# Interface requirements of a minibinder against a Nudix hydrolase domain-containing protein

The target was a Nudix hydrolase domain-containing protein, modelled with the sequence: MSGGREYPDRPWVGIGVVAFSGERVMLVQRGKPPRLGQWSLPGGAQHLGERAEAAARRELLEEAGIEVGPLELAAVVDAVVRDDEGRVRFHYTIVDYCGRHAAGEARPGDDVSAVAWASPEELPAFDLTPDVLRVISLARAHL

The starting design was a 63-residue minibinder: MVTEAQVEKAVRKILRRAKARGIVINAFGAYLKVVKELGLKNLTFEEQARLFKMTKKIYKRLQ

Computed backbone of the complex, before any changes:
């Protein structure tokens, strides 16, 4: 049996957050492999015994140093990666919340190399994946 | 061999660009961009550590 997150016995749960300041969205830049230097939403794996909204708040504070007000569910994303033989190599169910900035000045935390409040016009420069762009779009409906 | 002068020039450029774009970078983020800016590839662990220490020193001084 492979270890950890590769070739898992069941899906892992990921938690992401679309944090808004006006129309701007909080983005974080990865500070470690894999995908070192890639921009995305703040987030990470849910801990065992942790509520999903608590994970959202924890990851946002840890990675970007900010807090949000009430959270709304923005999207659930299936992140499934198959190997060349069609086996499921990675499987995450990602629960993405959204909320409005309430406290803290954005600062990159551990495992993060940079953070930015990105306007809609600036988003293309961050080379975000289609899934991340879709989640941000869905989250805006809750503003 | 990468010199401190080369690293400082890169760090100054990186911080100026980040400031202009509203991006907040930490010392490790600056190091990653120095590696990219100077086109450095296949660094050994020792070379990475040396470059990081040098970059961090410069980064802190420029704050």
């Amino acid at each position: 049996m492979s270890g950890g997150r590769e070739y898992p016995d069941r899906p892992w749960v990921g938690i992401g957050v679309v944090a808004f300041s006006g129309e701007r969205v909080m983005l974080v830049q990865r500070g470690k492999p894999p995908r070192l230097g890639q921009w995305s939403l703040p987030g990470g794996a849910q801990h065992l015994g942790e509520r999903a909204e608590a994970a959202a708040r924890r990851e946002l504070l840890e990675e970007a140093g900010i807090e949000v007000g009430p959270l709304e569910l923005a999207a659930v994303v299936d992140a499934v990666v198959r190997d060349d033989e069609g086996r499921v190599r990675f499987h995450y169910t990602i629960v993405d919340y959204c909320g409005r900035h309430a406290a803290g000045e954005a600062r990159p935390g551990d495992d993060v190399s940079a953070v930015a409040w990105a306007s809609p016009e600036e988003l293309p420069a961050f080379d975000l994946t289609p899934d991340v762009l879709r989640v941000i779009s869905l989250a805006r409906a809750h503003l | 061999m990468v010199t401190e002068a080369q690293v400082e020039k890169a760090v100054r450029k990186i911080l100026r660009r980040a400031k202009a774009r509203g991006i907040v970078i930490n010392a490790f983020g600056a190091y990653l961009k120095v590696v990219k800016e100077l086109g450095l590839k296949n660094l050994t662990f020792e070379e990475q550590a040396r470059l990081f220490k040098m970059t961090k020193k410069i980064y802190k001084r420029l704050q």

The site comprised target strands bearing Gln29, Trp39 and Ser113 to Trp117, their neighbouring loops and the edge of a helix. The binder met it mainly through the loop between its first and second helices, where Ile23 to Asn26 ran alongside target residues 112 to 115. From the second helix, binder Phe28 and Leu32 reached target Gly31 and Leu36.

All structures and binding outcomes described here were predicted by computation, and none was measured experimentally. Each candidate was compared with the baseline, the best design up to that point.

## The binding loop and adjoining helices

The first candidate changed binder Arg21 to Lys, Asn26 to Val and Phe28 to Tyr. Arg21 had grazed target Ala125, and Phe28 had rested on target Gly31. Asn26 had lain against target Pro108 and Ser113, hydrogen bonding to the Val112 backbone through its side chain and to the Ser113 backbone through its main chain. Carrying these changes, the binder was severely impaired in predicted binding, and no reliable bound arrangement emerged. Valine cannot form a side-chain hydrogen bond, which offered one explanation, although the other changes may have contributed.

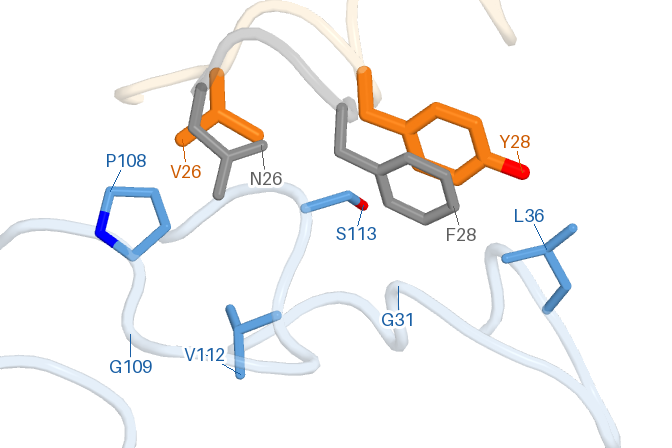
Binder Asn26 to Val and Phe28 to Tyr near target Gly31, Pro108, Val112 and Ser113, with old side chains in gray, new ones in orange and target residues in blue. The close-ups each come from a single predicted structure, whose polar contacts are dashed; the text follows the consensus of the predictions, so the two can differ.

The second candidate changed Met1 to Glu, Ala10 to Leu and Gly29 to Ser. Only Gly29 had reached the target, brushing its Ser113. The computed outcome was a large loss against the baseline, and the binder could not be placed with confidence. Position 29 may have had little room for a side chain, though an effect of Leu10 on the fold was also possible.

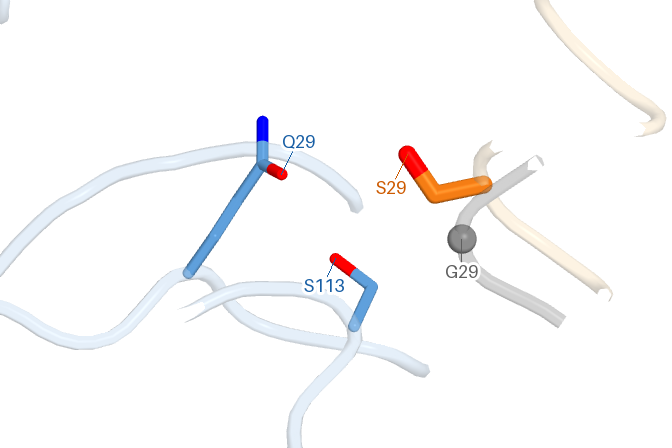
Binder Gly29 to Ser beside target Gln29 and Ser113.

The third candidate changed Ile25 to Trp and Gly29 to Leu, replacing the residues that met target Ala114 and, lightly, Ser113. These changes made for a much worse predicted binder, with no dependable model of the complex. Both added considerable bulk, which plausibly held the loop away from the target strand.

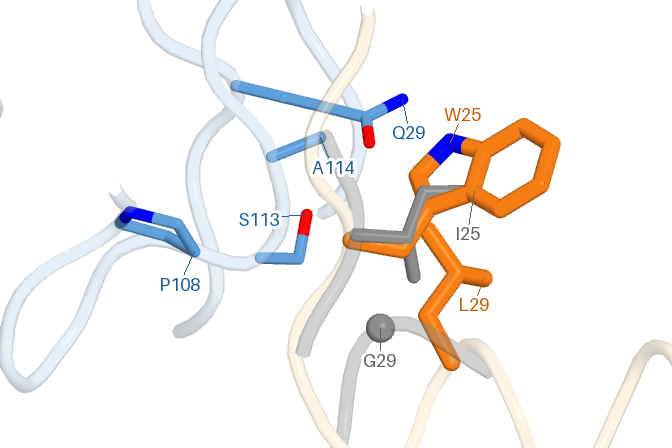
Binder Ile25 to Trp and Gly29 to Leu with target Gln29, Pro108, Ser113 and Ala114.

The fourth candidate changed Val24 to Pro and Asn26 to Gly. Both original residues had touched target Pro108, and their backbones had hydrogen bonded to target Val115 and Ser113, respectively. With this pair, modelled binding was greatly impaired and the binder's position became uncertain. Proline lacks a backbone amide hydrogen and restricts the chain, whereas glycine loosens it and offers no side chain, so either could have disrupted the pairing.

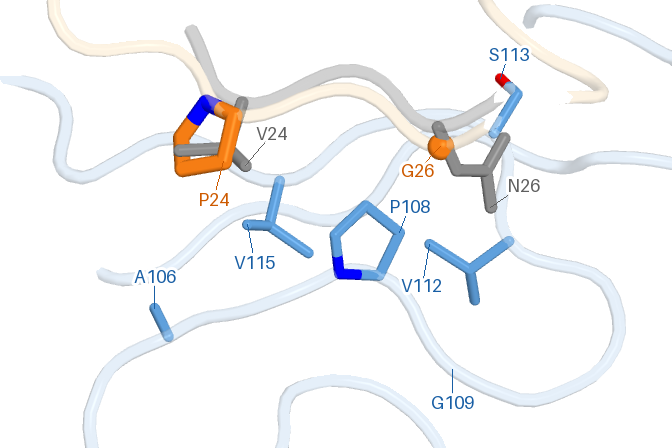
Binder Val24 to Pro and Asn26 to Gly with target Pro108, Val112, Ser113 and Val115.

The fifth candidate combined Ile14 to Leu, Val24 to Pro and Leu32 to Arg. Ile14 had made no lasting contact, Val24 had paired with target Val115, and Leu32 had leaned on target Leu36. The predicted result was a heavy loss, without a trustworthy bound structure. Retaining Asn26 was therefore not sufficient. Proline may have distorted the loop, and charged arginine was probably a poor partner for the target's leucine.

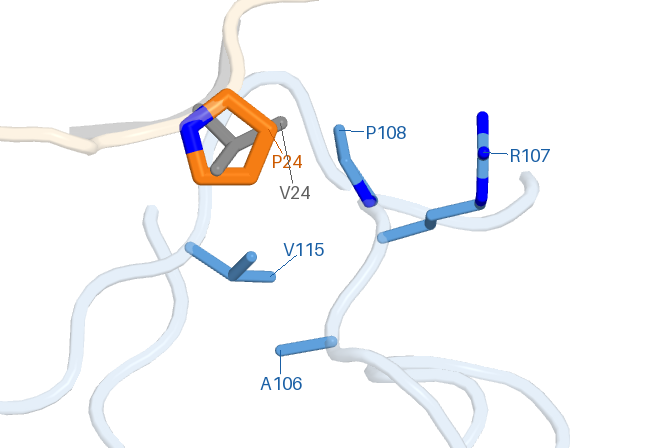
Binder Val24 to Pro, overlaid on the earlier design's pose, near target Ala106, Arg107, Pro108 and Val115.

The sixth candidate changed Ile23 to Ala and Asn26 to Ser. Ile23 had sat against target Trp39, while Asn26 had bonded to target Val112 and Ser113. The model indicated a far worse binder and gave it no clear placement. Alanine would cover less of the tryptophan ring, and serine may have been too short to reproduce asparagine's hydrogen bond.

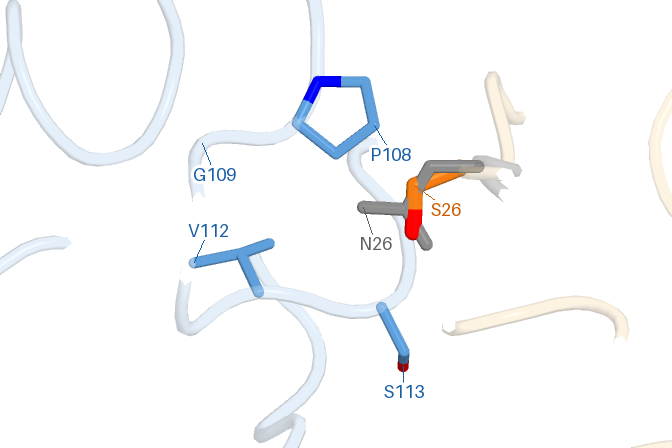
Binder Asn26 to Ser among target Pro108, Gly109, Val112 and Ser113.

The seventh candidate changed Val24 to Met, Asn26 to Phe and Lys33 to Val. The loop residues had contacted target Pro108 and the adjacent strand, and Lys33 had just reached target Gln29. Carrying these changes, the binder was expected to bind far more weakly, and its contacts could not be assigned. Phenylalanine probably fitted badly where a small amide had bonded to the target backbone. The starting design remained the baseline.

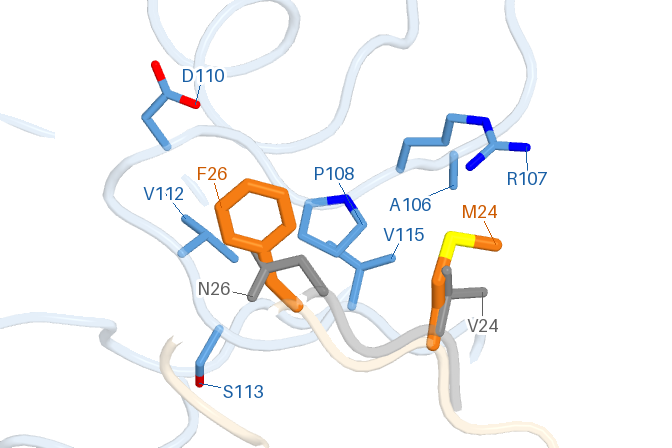
Binder Asn26 to Phe and Val24 to Met with target Pro108, Asp110, Val112, Ser113 and Val115.

## The scaffold and the flanks of the loop

The eighth candidate changed Met1 to Asn, Ala30 to Val and Phe52 to Tyr, all at positions without persistent target contact. The predicted outcome was a gain, and this candidate became the baseline. The new residues did not engage the target either, so contacts did not explain the result. An effect on the binder's own packing was conceivable, but no single change could be credited.

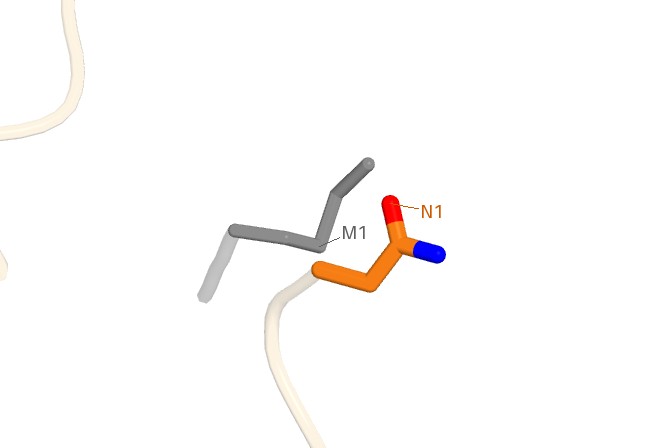
Binder Met1 to Asn, with no target residue near enough to be drawn.

The ninth candidate changed Arg21 to Met, Gly22 to Tyr and Phe28 to Ser. Arg21 had skimmed target Ala125, Gly22 had lightly met target Val115 and Ala116, and Phe28 had covered target Gly31. Together the changes made for a worse binder in the prediction and were dropped. Tyr22 settled against target Arg24, but Met21 and Ser28 held no consistent contact. The new interaction apparently failed to offset what was lost, which included a flat ring lying against the target's glycine.

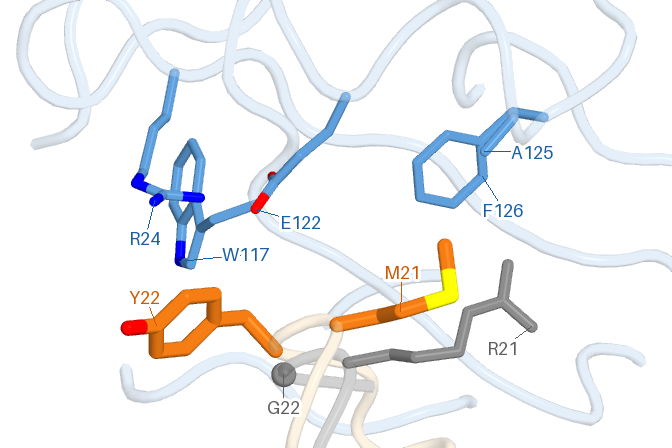
Binder Gly22 to Tyr and Arg21 to Met near target Arg24, Trp117, Glu122 and Ala125.

The tenth candidate changed Asn26 to Gly, Asn42 to Leu and Gln48 to Glu. Of these, only Asn26 had engaged the target, at its Pro108, Val112 and Ser113. Relative to the baseline, predicted binding was severely impaired, and no convincing complex formed. Because the other changes lay outside the interface, this gave stronger, though still indirect, evidence that the Asn26 side chain helped anchor the loop.

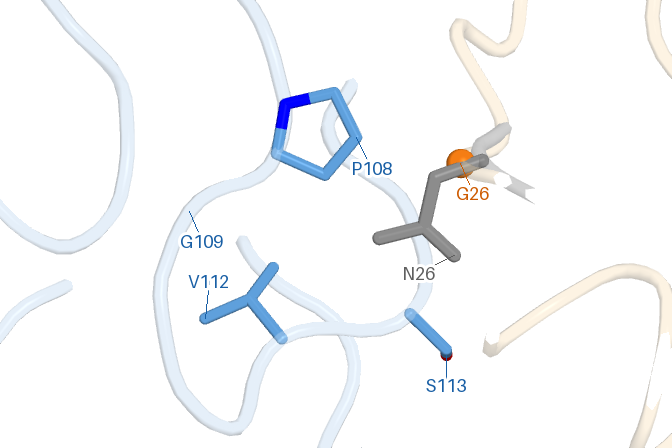
Binder Asn26 to Gly beside target Pro108, Gly109, Val112 and Ser113.

## The second helix and the loop leading into it

The eleventh candidate changed Lys33 to Glu and Lys41 to Arg. Neither lysine had held a stable target contact in the baseline. The computed outcome was a gain, and both changes were carried forward. Glu33 made glancing contact with target Gln29, while Arg41 stayed out of the interface. A carboxylate can suit a glutamine amide, but so light a contact was a weak explanation, and altered charge interactions within the binder may also have mattered.

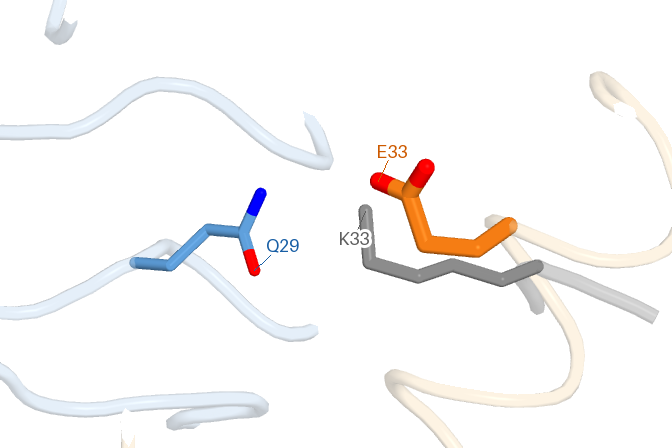
Binder Lys33 to Glu with target Gln29.

The twelfth candidate changed Ile23 to Val, Asn26 to Ser and Gly29 to Tyr. Ile23 had contacted target Trp39, Asn26 had bonded to target Val112 and Ser113, and Gly29 had grazed that same serine. These changes made for a much poorer predicted binder whose position could not be resolved. Shortened loop side chains and crowding at position 29 were both plausible causes, consistent with earlier candidates.

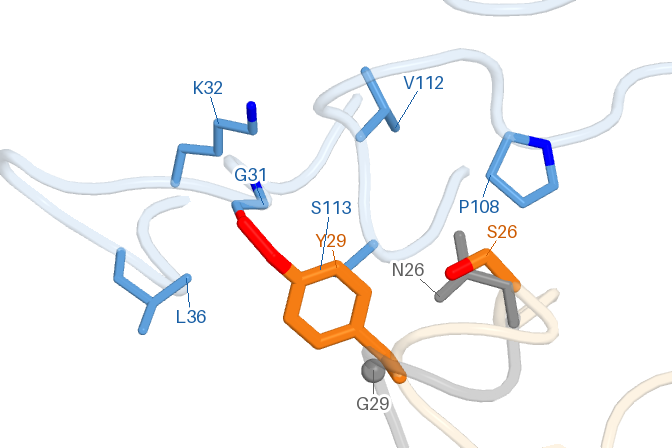
Binder Asn26 to Ser and Gly29 to Tyr with target Gly31, Leu36, Pro108, Val112 and Ser113.

The thirteenth candidate changed Arg21 to Glu, Ile25 to Trp and Glu33 to Leu. Ile25 had rested on target Ala114, with fainter contacts from Arg21 to target Glu122 and Ala125 and from Glu33 to target Gln29. So altered, the binder was greatly impaired in modelled binding and lacked a reliable orientation. Tryptophan again seemed too large for position 25, although Glu21 might also have been repelled by target Glu122.

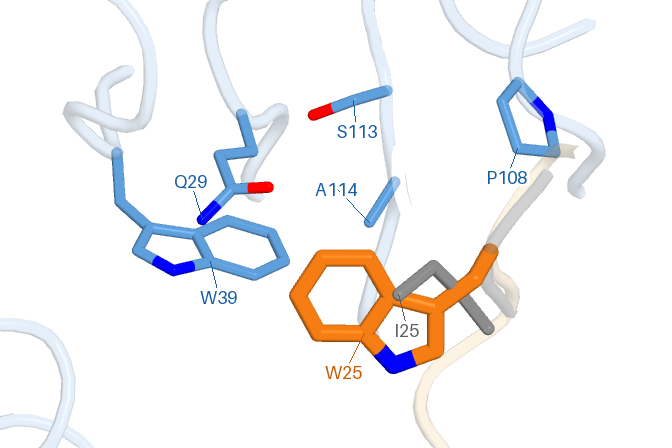
Binder Ile25 to Trp among target Gln29, Trp39, Pro108, Ser113 and Ala114.

The fourteenth candidate changed Leu32 to Met, Val35 to Ile and Gln48 to Lys. Only Leu32 had consistently touched the target, at its Leu36. The predicted outcome was essentially neutral, and the baseline was retained. Met32 kept the contact with target Leu36, while Ile35 and Lys48 gained none, suggesting that a similarly sized hydrophobic residue could serve at position 32.

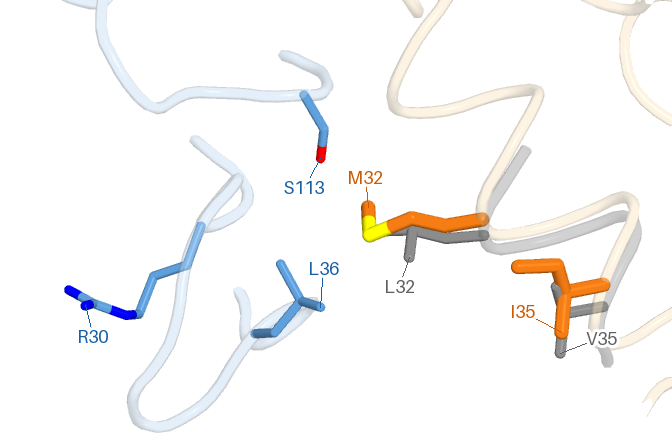
Binder Leu32 to Met and Val35 to Ile near target Arg30, Leu36 and Ser113.

The fifteenth candidate changed Ala18 to Met, Leu32 to Met and Phe45 to Glu. Again, only Leu32 had been at the interface, against target Leu36. This set made for a better predicted binder and became the baseline. Met32 lay against target Leu36, and neither Met18 nor Glu45 made lasting contact. Since Met32 had also appeared in the neutral candidate, the gain may have arisen indirectly from the other changes; the contacts did not account for it.

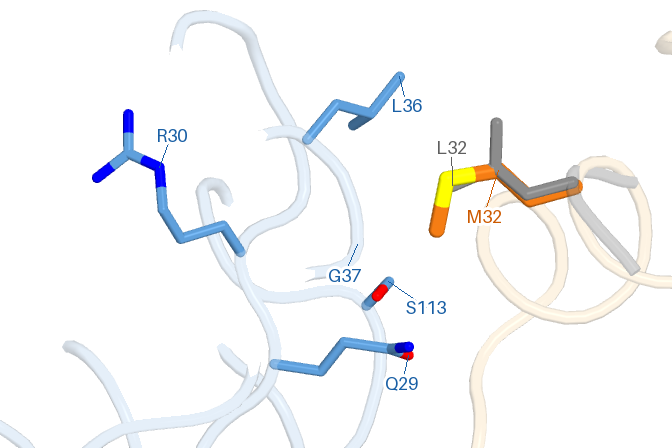
Binder Leu32 to Met with target Gln29, Arg30, Leu36, Gly37 and Ser113.

The sixteenth candidate changed Arg21 to Phe, Ile23 to Leu and Val24 to Glu. Arg21 had brushed target Glu122 and Ala125, and Ile23 had met target Trp39. Val24 had nestled against target Pro108 and Val115, pairing with the latter's backbone. Carrying these changes, the binder was predicted to be severely impaired, with no credible bound arrangement, and the baseline stood. A charge between nonpolar target residues was probably costly, and leucine's different branching may have fitted Trp39 less well.

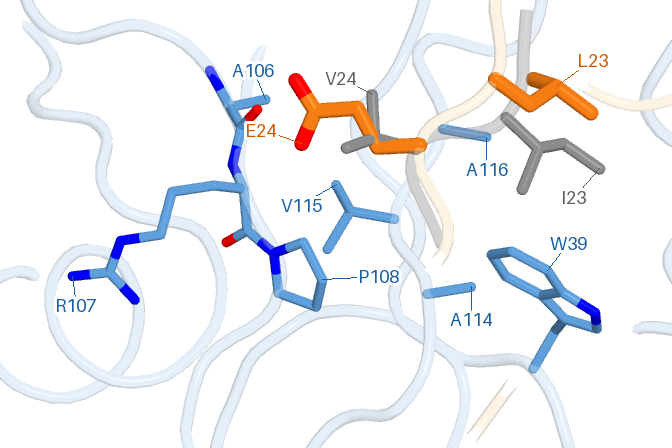
Binder Val24 to Glu and Ile23 to Leu, overlaid on the earlier design's pose, with target Trp39, Pro108, Ala114 and Val115.

## The interface as a whole

The best design was the fifteenth candidate, which was predicted to bind far better than the start and had a confidently modelled interface. It had accumulated Met1 to Asn, Ala18 to Met, Ala30 to Val, Leu32 to Met, Lys33 to Glu, Lys41 to Arg, Phe45 to Glu and Phe52 to Tyr.

Its sequence was: NVTEAQVEKAVRKILRRMKARGIVINAFGVYMEVVKELGLRNLTEEEQARLYKMTKKIYKRLQ

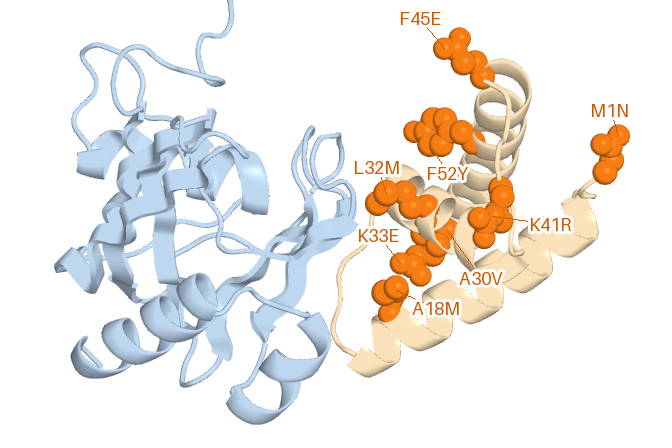
The whole final complex, with the target in pale blue, the binder in pale orange and side chains that differ from the start as orange spheres.

The predictions favored a binder that kept its loop paired with the target strand. That loop presented branched hydrophobic side chains, with Ile23 on target Trp39, Val24 on target Pro108 and Val115, and Ile25 on target Ala114. Binder Asn26 added a small amide that bonded to the backbone of target Val112. In the second helix, the favored design had aromatic Phe28 over target Gly31 and Leu36, glycine at position 29, and methionine at position 32 against target Leu36, where leucine also served.

The predictions disfavored candidates that replaced Ile23 or Asn26, put proline, methionine or glutamate at position 24, or placed tryptophan at position 25. The same held for those that enlarged Gly29, replaced Arg21 or Phe28, or put arginine at position 32. Because changes always came in groups, these individual preferences remained inferences. Every predicted gain came from leaving binder residues 21 to 29 intact while varying the scaffold or the edge of the interface.